The target is a DUF1059 domain-containing protein from Actinomycetes, possibly a single domain of it: MKTISCKELGGACSQAFRGSTFEEVASQSQQHGAEMVALADQPHLDAMAEMMTILESGHVEEWMNAKMELFQLLPDDGE

The site is largely helical and mixes methionines and other hydrophobic residues with several glutamates. The binder is an antibody Fv, which starts as: VH: QVQLVQSGAEVKKPGSSVKVSCKASGGAFRFLIIHWVRQAPGQGLEWIGRISVFYGTTNYNQKFKGRATITADKSTSTAYMELSSLRSEDTAVYYCARIELFFGVLSDYWGQGTLVTVSS VL: QIQLTQSPSSLSASVGDRVTITCSASSSISSVYWYQQKPGKAPKAWIYYTSYLFSGVPSRFSGSGSGTDYTLTISSLQPEDFATYYCQQEYNKIWTFGGGTKVEIK

This is the structural model for those sequences.
């Protein structure tokens, strides 16, 4: 089990997600982000605007690899 | 939740135009990139073009230069692809698709397809 | 413009077989996507950036390659895997599809 924040996955806040795989934490991040965007939360809308910059730049693969590597290097929860 | 719903099938005469709609629901339309892809009967996939809703920018397959126009209407969350000067070889199923990166998840969503038949 | 050539155009295989599909680019590219399409249905994105599986894609699928040569492999074919598979690449926001590989029941 590892813990990663919304901000670390491209979001805007300290909301924590726990999972054993990148897919598990990314799914939680996606759901949280959808809730924030539906509420028109300006910091999360700004985070999405930055993501559109990455998509337009063509560096999405680099971004995804960096996030997957970040998760892999996180310590396991607890002791 | 996330859906792309396309307009219905059309039968067209050569030389006319067709405009296919793609209505997005679920999620934030302004952050979508919408691609248009067609498939002639028994044939492979052929890319027509794309629109970035956020930037309002388009890119087209050069094969369709001057014939294809891709637009988006943020007020209705609907993208459009118009193909003019239709020929019999334009008979195909036309798909809209979105690829998005949303808070760490890369996802694709495709419309159900719109059959356009151009009868000679 | 970059062209993608898939090989074979079709193949027949039995459940449990190992299947390999190739995608060759006319010049060097950074990565490919793979799509699965069943008759009468829209394509589904299957593999992105050469080797990463989309959510829900079974682990029997894998992708590899670099430069001009890319492969999709199914380690043990299942009944639900009979479909047509397309490779696709993006260069300067322009998409190109391969011609497809139809995987049929033997």
């Amino acid at each position: 089990m590892k813990t990663i924040s919304c901000k670390e996955l491209g979001g805007a806040c300290s909301q924590a997600f726990r999972g054993s795989t990148f897919e598990e934490v990314a799914s939680q991040s996606q759901q949280h982000g959808a809730e924030m965007v539906a509420l028109a939360d300006q910091p999360h809308l700004d985070a999405m605007a930055e993501m559109m910059t990455i998509l337009e730049s063509g560096h999405v693969e680099e971004w995804m690899n960096a996030k997957m590597e970040l998760f892999q290097l996180l310590p396991d929860d607890g002791e | 939740q996330v859906q792309l719903v396309q307009s219905g099938a059309e039968v067209k005469k050569p030389g006319s135009s067709v405009k296919v709609s793609c209505k997005a629901s679920g999620g934030a339309f302004r952050f979508l990139i919408i691609h248009w892809v067609r498939q002639a009967p028994g044939q492979g996939l052929e890319w027509i073009g794309r629109i970035s809703v956020f930037y309002g920018t388009t890119n087209y397959n050069q094969k369709f230069k001057g014939r294809a126009t891709i637009t988006a209407d943020k007020s209705t969350s609907t993208a459009y692809m118009e193909l003019s000067s239709l020929r019999s070889e334009d008979t195909a199923v036309y798909y809209c698709a979105r690829i998005e990166l949303f808070f760490g998840v890369l996802s694709d969503y495709w419309g159900q397809g719109t059959l356009v038949t151009v009868s000679s | 413009q970059i062209q993608l050539t898939q090989s074979p155009s079709s193949l027949s295989a039995s459940v449990g077989d190992r299947v390999t599909i190739t995608c060759s680019a006319s010049s060097s590219i950074s990565s490919v996507y793979w799509y699965q399409q069943k008759p009468g249905k829209a394509p589904k994105a299957w593999i992105y950036y050469t080797s990463y599986l989309f959510s829900g894609v079974p682990s029997r699928f894998s992708g590899s390659g670099s430069g001009t040569d890319y492969t999709l492999t199914i380690s043990s074919l299942q009944p639900e895997d009979f479909a047509t598979y397309y490779c696709q690449q993006e260069y300067n926001k322009i998409w190109t599809f391969g011609g497809g590989t139809k995987v049929e029941i033997k």

All structures and outcomes here come from computation, with none measured by experiment. Antibody residues are labelled heavy or light and numbered sequentially along each chain; unlabelled residues belong to the target. Each design is made from, and compared with, the parent sequence, meaning the best so far.

Problem: Are serine in place of heavy Phe102 and arginine in place of light Tyr52 harmful or helpful to the complex?

Solution: Helpful, by prediction, and both enter the parent sequence. In CDR-H3, the phenylalanine lies against Gln30, Gly33, Ala34, Val37 and Met48. Serine keeps only Met48, but neighbouring heavy Leu101 gains Ile54 and Leu55, perhaps because the loop settles differently. In CDR-L2, arginine retains tyrosine's hydrogen bond to Asn65 and contact with Met68. Neither mutation can be credited alone.

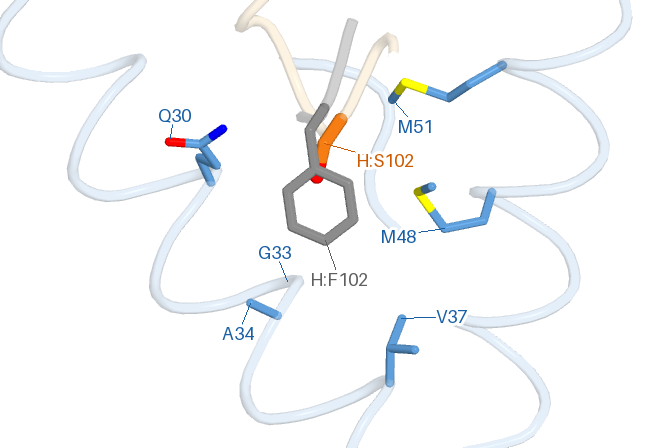
Serine (new, orange) in place of heavy Phe102 (old, gray), with target residues including Gln30, Val37 and Met48 in blue. Each close-up shows one of several predicted models, with close polar atoms joined by dashes; the description keeps to bonds found in a majority of the models.

Problem: With phenylalanine in place of heavy Arg30 and valine in place of light Tyr48, is binding better, worse or the same?

Solution: Predicted to be worse. Heavy position 30, in CDR-H1, has no stable target contact either way. The framework tyrosine grazes Met64, and valine loses that touch. These contacts do little to explain the decline.

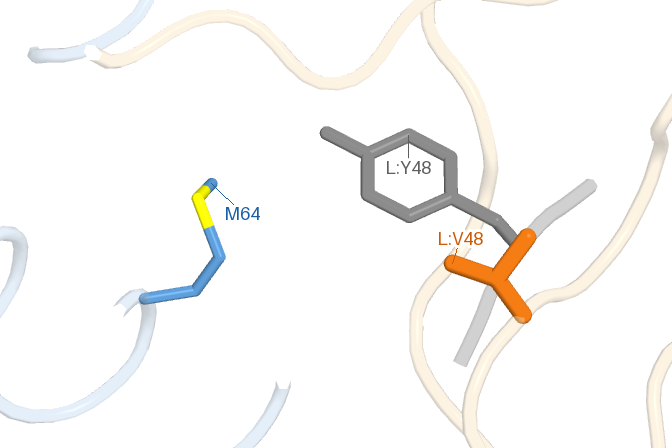
Valine in place of light Tyr48, with target Met64.

Problem: Could histidine in place of heavy Tyr55 weaken the interaction?

Solution: Yes, it is expected to. This CDR-H2 tyrosine rests on Met52 and Glu56 and hydrogen-bonds to Thr53. Histidine keeps only Glu56, probably because its smaller ring lacks the reach.

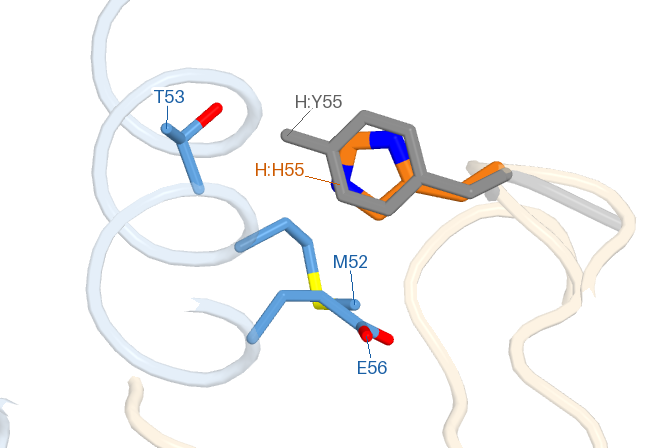
Histidine in place of heavy Tyr55, with target Met52, Thr53 and Glu56.

Problem: Is alanine in place of heavy Gly104 harmful or helpful?

Solution: Neither; it is modelled as roughly neutral, and glycine stays. This CDR-H3 glycine skims Leu9, Phe22, Ala26, Trp63 and Met64. Alanine sits against Leu9 and Trp63, so a methyl group seems to fit without adding much.

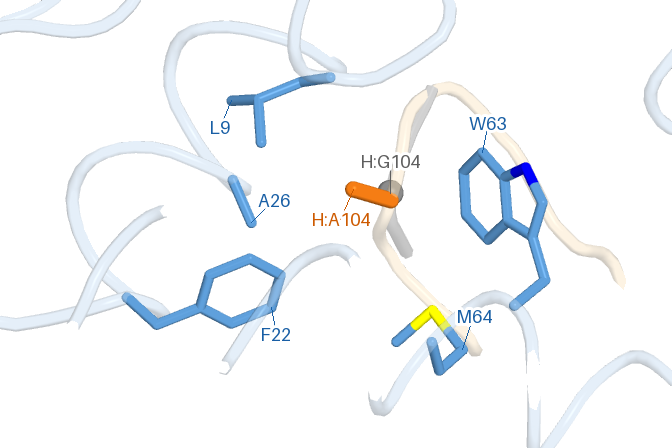
Alanine in place of heavy Gly104, with target Leu9, Phe22 and Trp63.

Problem: Is a design with arginine in place of heavy Ser52 and isoleucine in place of heavy Ser102 better, worse or the same?

Solution: Far worse, by prediction. The first serine, in CDR-H2, hydrogen-bonds to Glu56, and the second touches Met48. The bulkier variant cannot be placed reliably on the target, so its contacts are unknown.

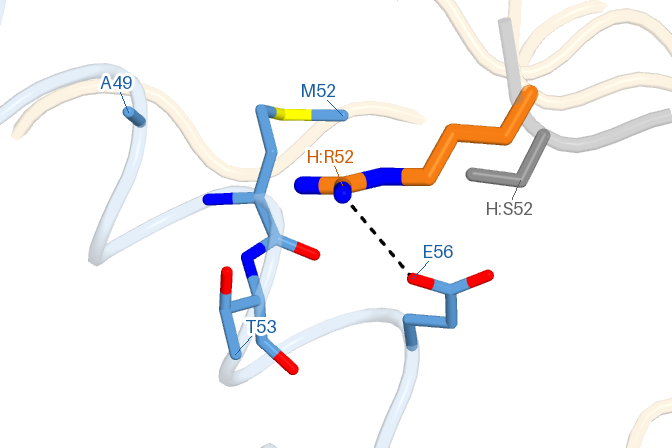
Arginine in place of heavy Ser52, with target Met52, Thr53 and Glu56.

Problem: Could serine in place of heavy Phe103 and arginine in place of light Tyr49 weaken the interaction?

Solution: Yes, a large loss is predicted. The CDR-H3 phenylalanine nestles among residues including Gly11, Gly33, His44, Met48 and Met51, while the CDR-L2 tyrosine covers Val60, Glu61 and Met64. No trustworthy arrangement emerges for the variant, but removing both rings plausibly costs much hydrophobic packing.

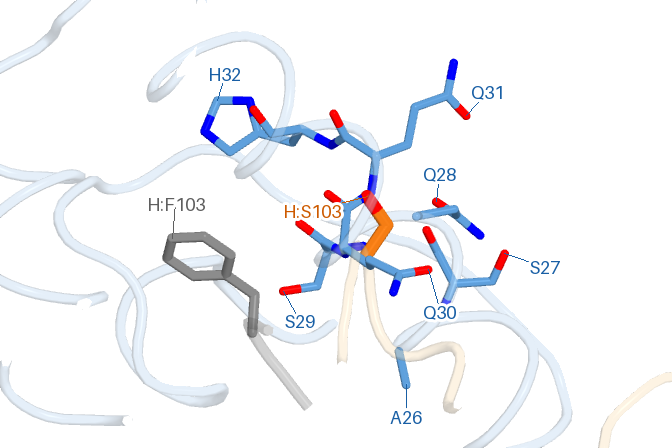
Serine in place of heavy Phe103, overlaid on the parent's pose, with target Ala26 through His32.

Problem: Is phenylalanine in place of light Tyr49 harmful or helpful?

Solution: Helpful in the model, and it is carried forward. Both rings meet Val60, Glu61 and Met64, so the contacts alone do not explain the gain. This partly hydrophobic patch may prefer a ring with no hydroxyl to bury.

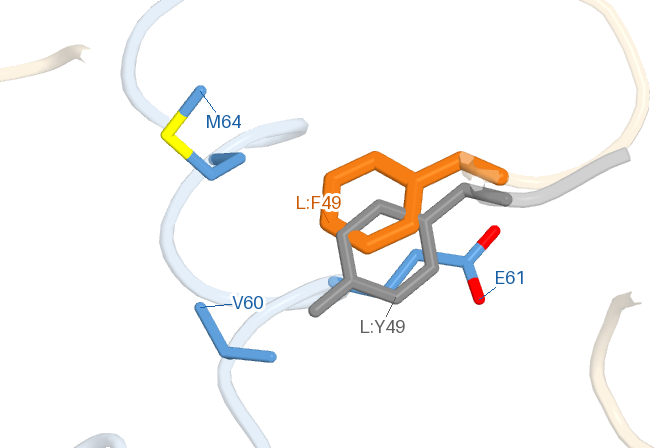
Phenylalanine in place of light Tyr49, with target Val60, Glu61 and Met64.

Problem: With threonine in place of heavy Tyr55 and phenylalanine in place of heavy Ile99, is binding better, worse or the same?

Solution: Far worse, as computed. Threonine gives up Met52 and the Thr53 hydrogen bond and only brushes Glu56. Heavy position 99, in CDR-H3, scarcely reaches Leu55 with either residue, while heavy Leu101 loses its own contact there. Losing the tyrosine probably contributes, given the histidine result.

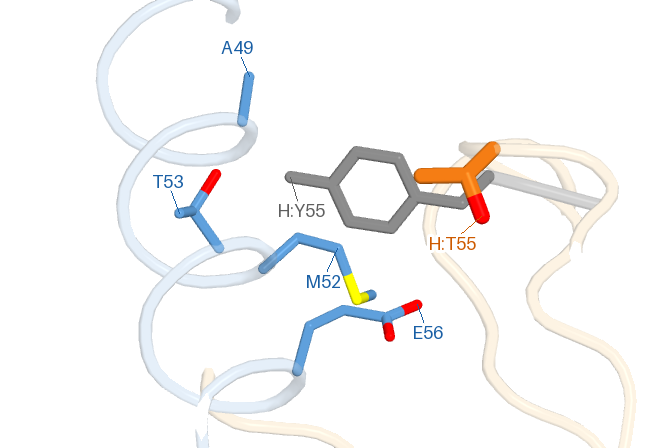
Threonine in place of heavy Tyr55, with target Met52, Thr53 and Glu56.

Problem: Could asparagine in place of heavy Ser52 weaken the interaction?

Solution: Unlikely; predicted binding stays similar, and serine is retained. Asparagine preserves the hydrogen bond to Glu56 and also leans against it. New hydrogen bonds from heavy Thr57 to Glu56 and light Ser30 to Glu61 bring no clear benefit.

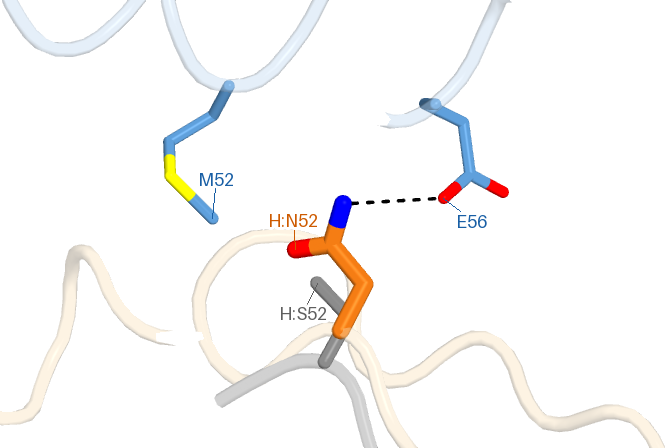
Asparagine in place of heavy Ser52, with target Met52 and Glu56.

Problem: Are tryptophan in place of heavy Phe31 and histidine in place of heavy Phe103 harmful or helpful?

Solution: Harmful, by prediction. In CDR-H1, tryptophan keeps Met48 and Met52 but loses Leu45. Histidine loses Val37, His44, Met51 and a backbone hydrogen bond to Ser29. A polar ring may suit this pocket poorly, though either mutation could be responsible.

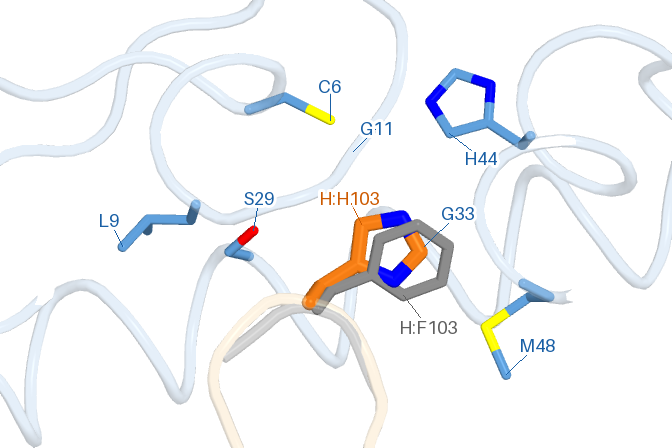
Histidine in place of heavy Phe103, with target Ser29, Gly33, His44 and Met48.

Problem: Is arginine in place of heavy Ser52, on its own, better, worse or the same?

Solution: Computed to be worse. Arginine trades serine's hydrogen bond for a salt bridge to Glu56 and lies against Met52. However, heavy Phe31 loses Met52, and heavy Phe54 loses both Ala49 and Met52. Since asparagine is tolerated, the longer arginine may be crowding these rings out.

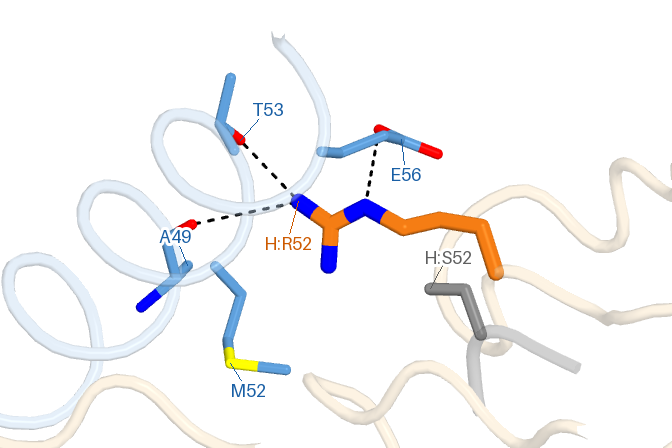
Arginine in place of heavy Ser52, with target Ala49, Met52 and Glu56.

Problem: Could histidine in place of heavy Phe31 and glutamate in place of light Phe49 weaken the interaction?

Solution: Yes, the expected weakening is large. Histidine keeps Met52 but exchanges Leu45 and Met48 for Ala49. Glutamate hydrogen-bonds to Asn65, yet loses Val60 and Met64 and brings a negative charge close to Glu61. Repulsion and lost packing may both contribute.

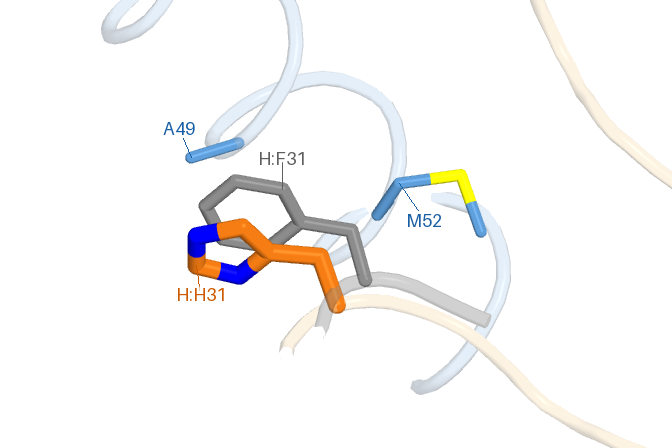
Histidine in place of heavy Phe31, with the parent overlaid on the new pose beside target Ala49 and Met52.

Problem: Is glutamine in place of heavy Glu100 harmful or helpful?

Solution: Predicted to be helpful, so it joins the parent sequence. This CDR-H3 glutamate only grazes Met48 and Leu55, whereas glutamine settles against Met48. A neutral amide is probably easier to bury beside methionine than a charge. Other contacts shift too: heavy Phe103 gains Leu9 but loses packing with Ser29 and Val37, and heavy Ser52 loses its hydrogen bond.

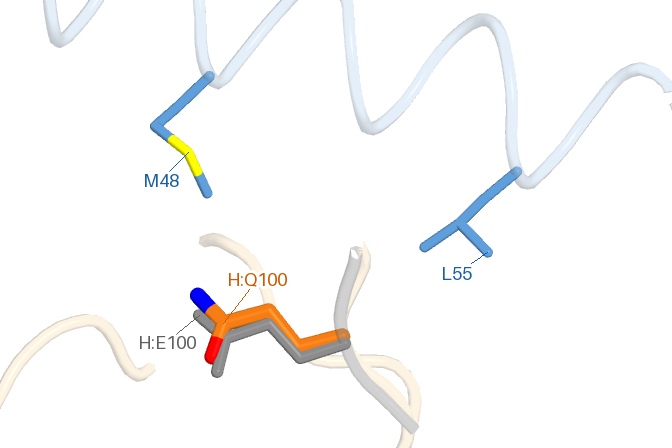
Glutamine in place of heavy Glu100, with target Met48 and Leu55.

Problem: Is phenylalanine in place of heavy Leu101 better, worse or the same for binding?

Solution: Far worse in the model. The ring keeps leucine's partners, Met51, Ile54, Leu55, Val60 and Trp63, and adds Met64. Its neighbours rearrange, however, with heavy Gln100 losing Met48 and heavy Phe103 trading Leu9 for Ser29 and Gln30. The extra bulk may unseat CDR-H3, so touching more residues need not mean fitting better.

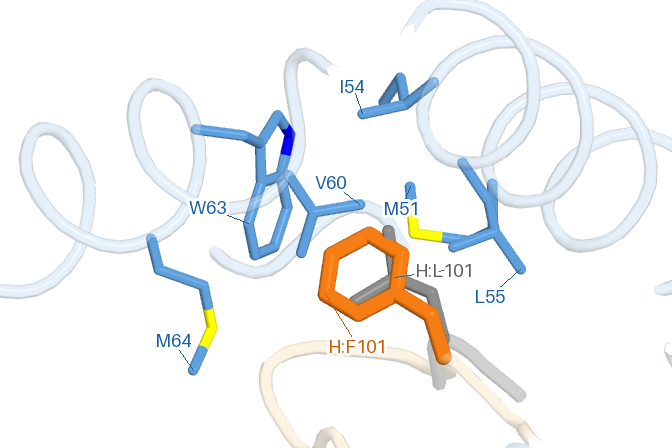
Phenylalanine in place of heavy Leu101, with target Met51, Leu55, Trp63 and Met64.

Problem: Could asparagine in place of heavy Phe31 and methionine in place of heavy Ile33 weaken the interaction?

Solution: Yes, greatly, according to the prediction. Asparagine keeps Met48 and Met52 but loses Leu45, while methionine keeps Leu55 but loses Met52. Together they appear to thin CDR-H1's cover of this hydrophobic helix face.

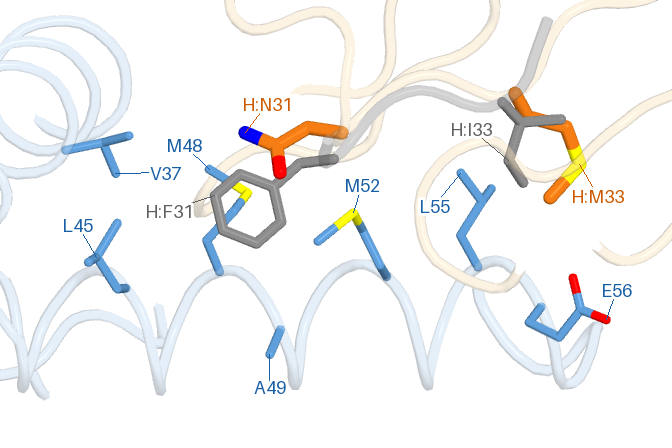
Asparagine in place of heavy Phe31 and methionine in place of heavy Ile33, with target Leu45, Met48, Met52 and Leu55.

Problem: Is tryptophan in place of heavy Ser102 harmful or helpful?

Solution: Neither; the computed effect is about neutral, and serine stays. Serine now touches Gln30, and tryptophan adds Gly33, Ala34 and Met48. As with the original phenylalanine, a large ring seems unnecessary here.

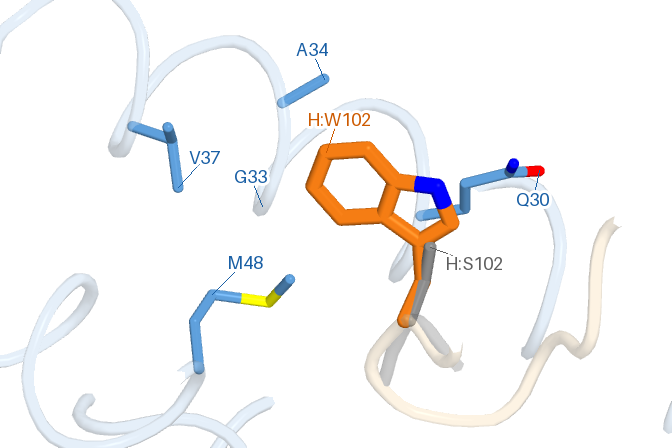
Tryptophan in place of heavy Ser102, with target Gln30, Gly33, Ala34 and Met48.

Problem: With methionine in place of heavy Leu101 and histidine in place of light Phe49, is binding better, worse or the same?

Solution: Predicted to be far worse. Methionine exchanges Ile54 for Met64, and heavy Gln100 loses Met48. Histidine keeps phenylalanine's partners but is more polar. Altered loop fit or added polarity could be the cause; the pair cannot be separated.

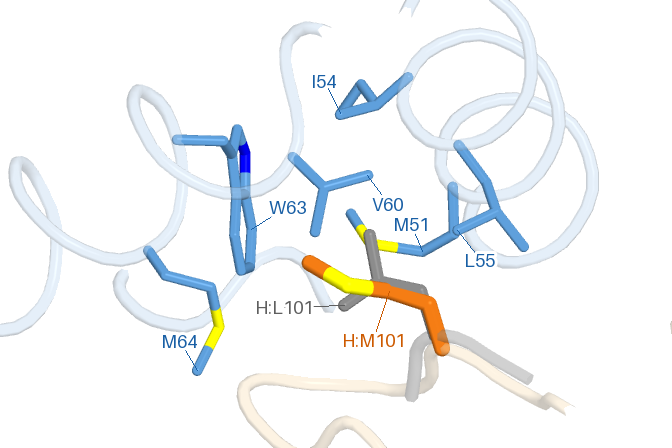
Methionine in place of heavy Leu101, with target Ile54, Leu55, Trp63 and Met64.

The best design overall carries heavy Gln100, heavy Ser102, light Phe49 and light Arg52, and is predicted to bind far better than the start: VH: QVQLVQSGAEVKKPGSSVKVSCKASGGAFRFLIIHWVRQAPGQGLEWIGRISVFYGTTNYNQKFKGRATITADKSTSTAYMELSSLRSEDTAVYYCARIQLSFGVLSDYWGQGTLVTVSS VL: QIQLTQSPSSLSASVGDRVTITCSASSSISSVYWYQQKPGKAPKAWIYFTSRLFSGVPSRFSGSGSGTDYTLTISSLQPEDFATYYCQQEYNKIWTFGGGTKVEIK

Its interface is modelled with confidence, and light Arg52 now forms a salt bridge with Glu23.

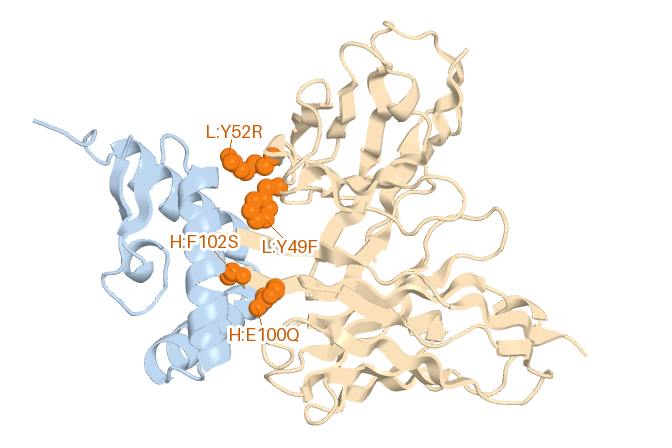
The final complex, with the target pale blue, the antibody pale orange and the mutated side chains as orange spheres.

For this target, the predictions favor a closely fitted hydrophobic centre: leucine at heavy 101 against Ile54, Leu55 and Trp63, and phenylalanine at heavy 103 among Gly33, His44 and Met48. Heavy Phe31, heavy Ile33 and heavy Phe54 cover the helix around Met52, although the evidence for these and for heavy Phe103 comes from contacts or paired mutations. The predictions also favor tyrosine at heavy 55 to reach Thr53, neutral glutamine at heavy 100, phenylalanine at light 49 and a compact polar residue at heavy 52. Heavy 102 accepts serine or tryptophan, and heavy Arg50 and light Arg52 pair with Glu56 and Glu23. The modelled results argue against arginine at heavy 52 and phenylalanine at heavy 101 and, less directly, against polar or charged replacements at heavy 31, heavy 103 and light 49, especially an acid beside Glu61.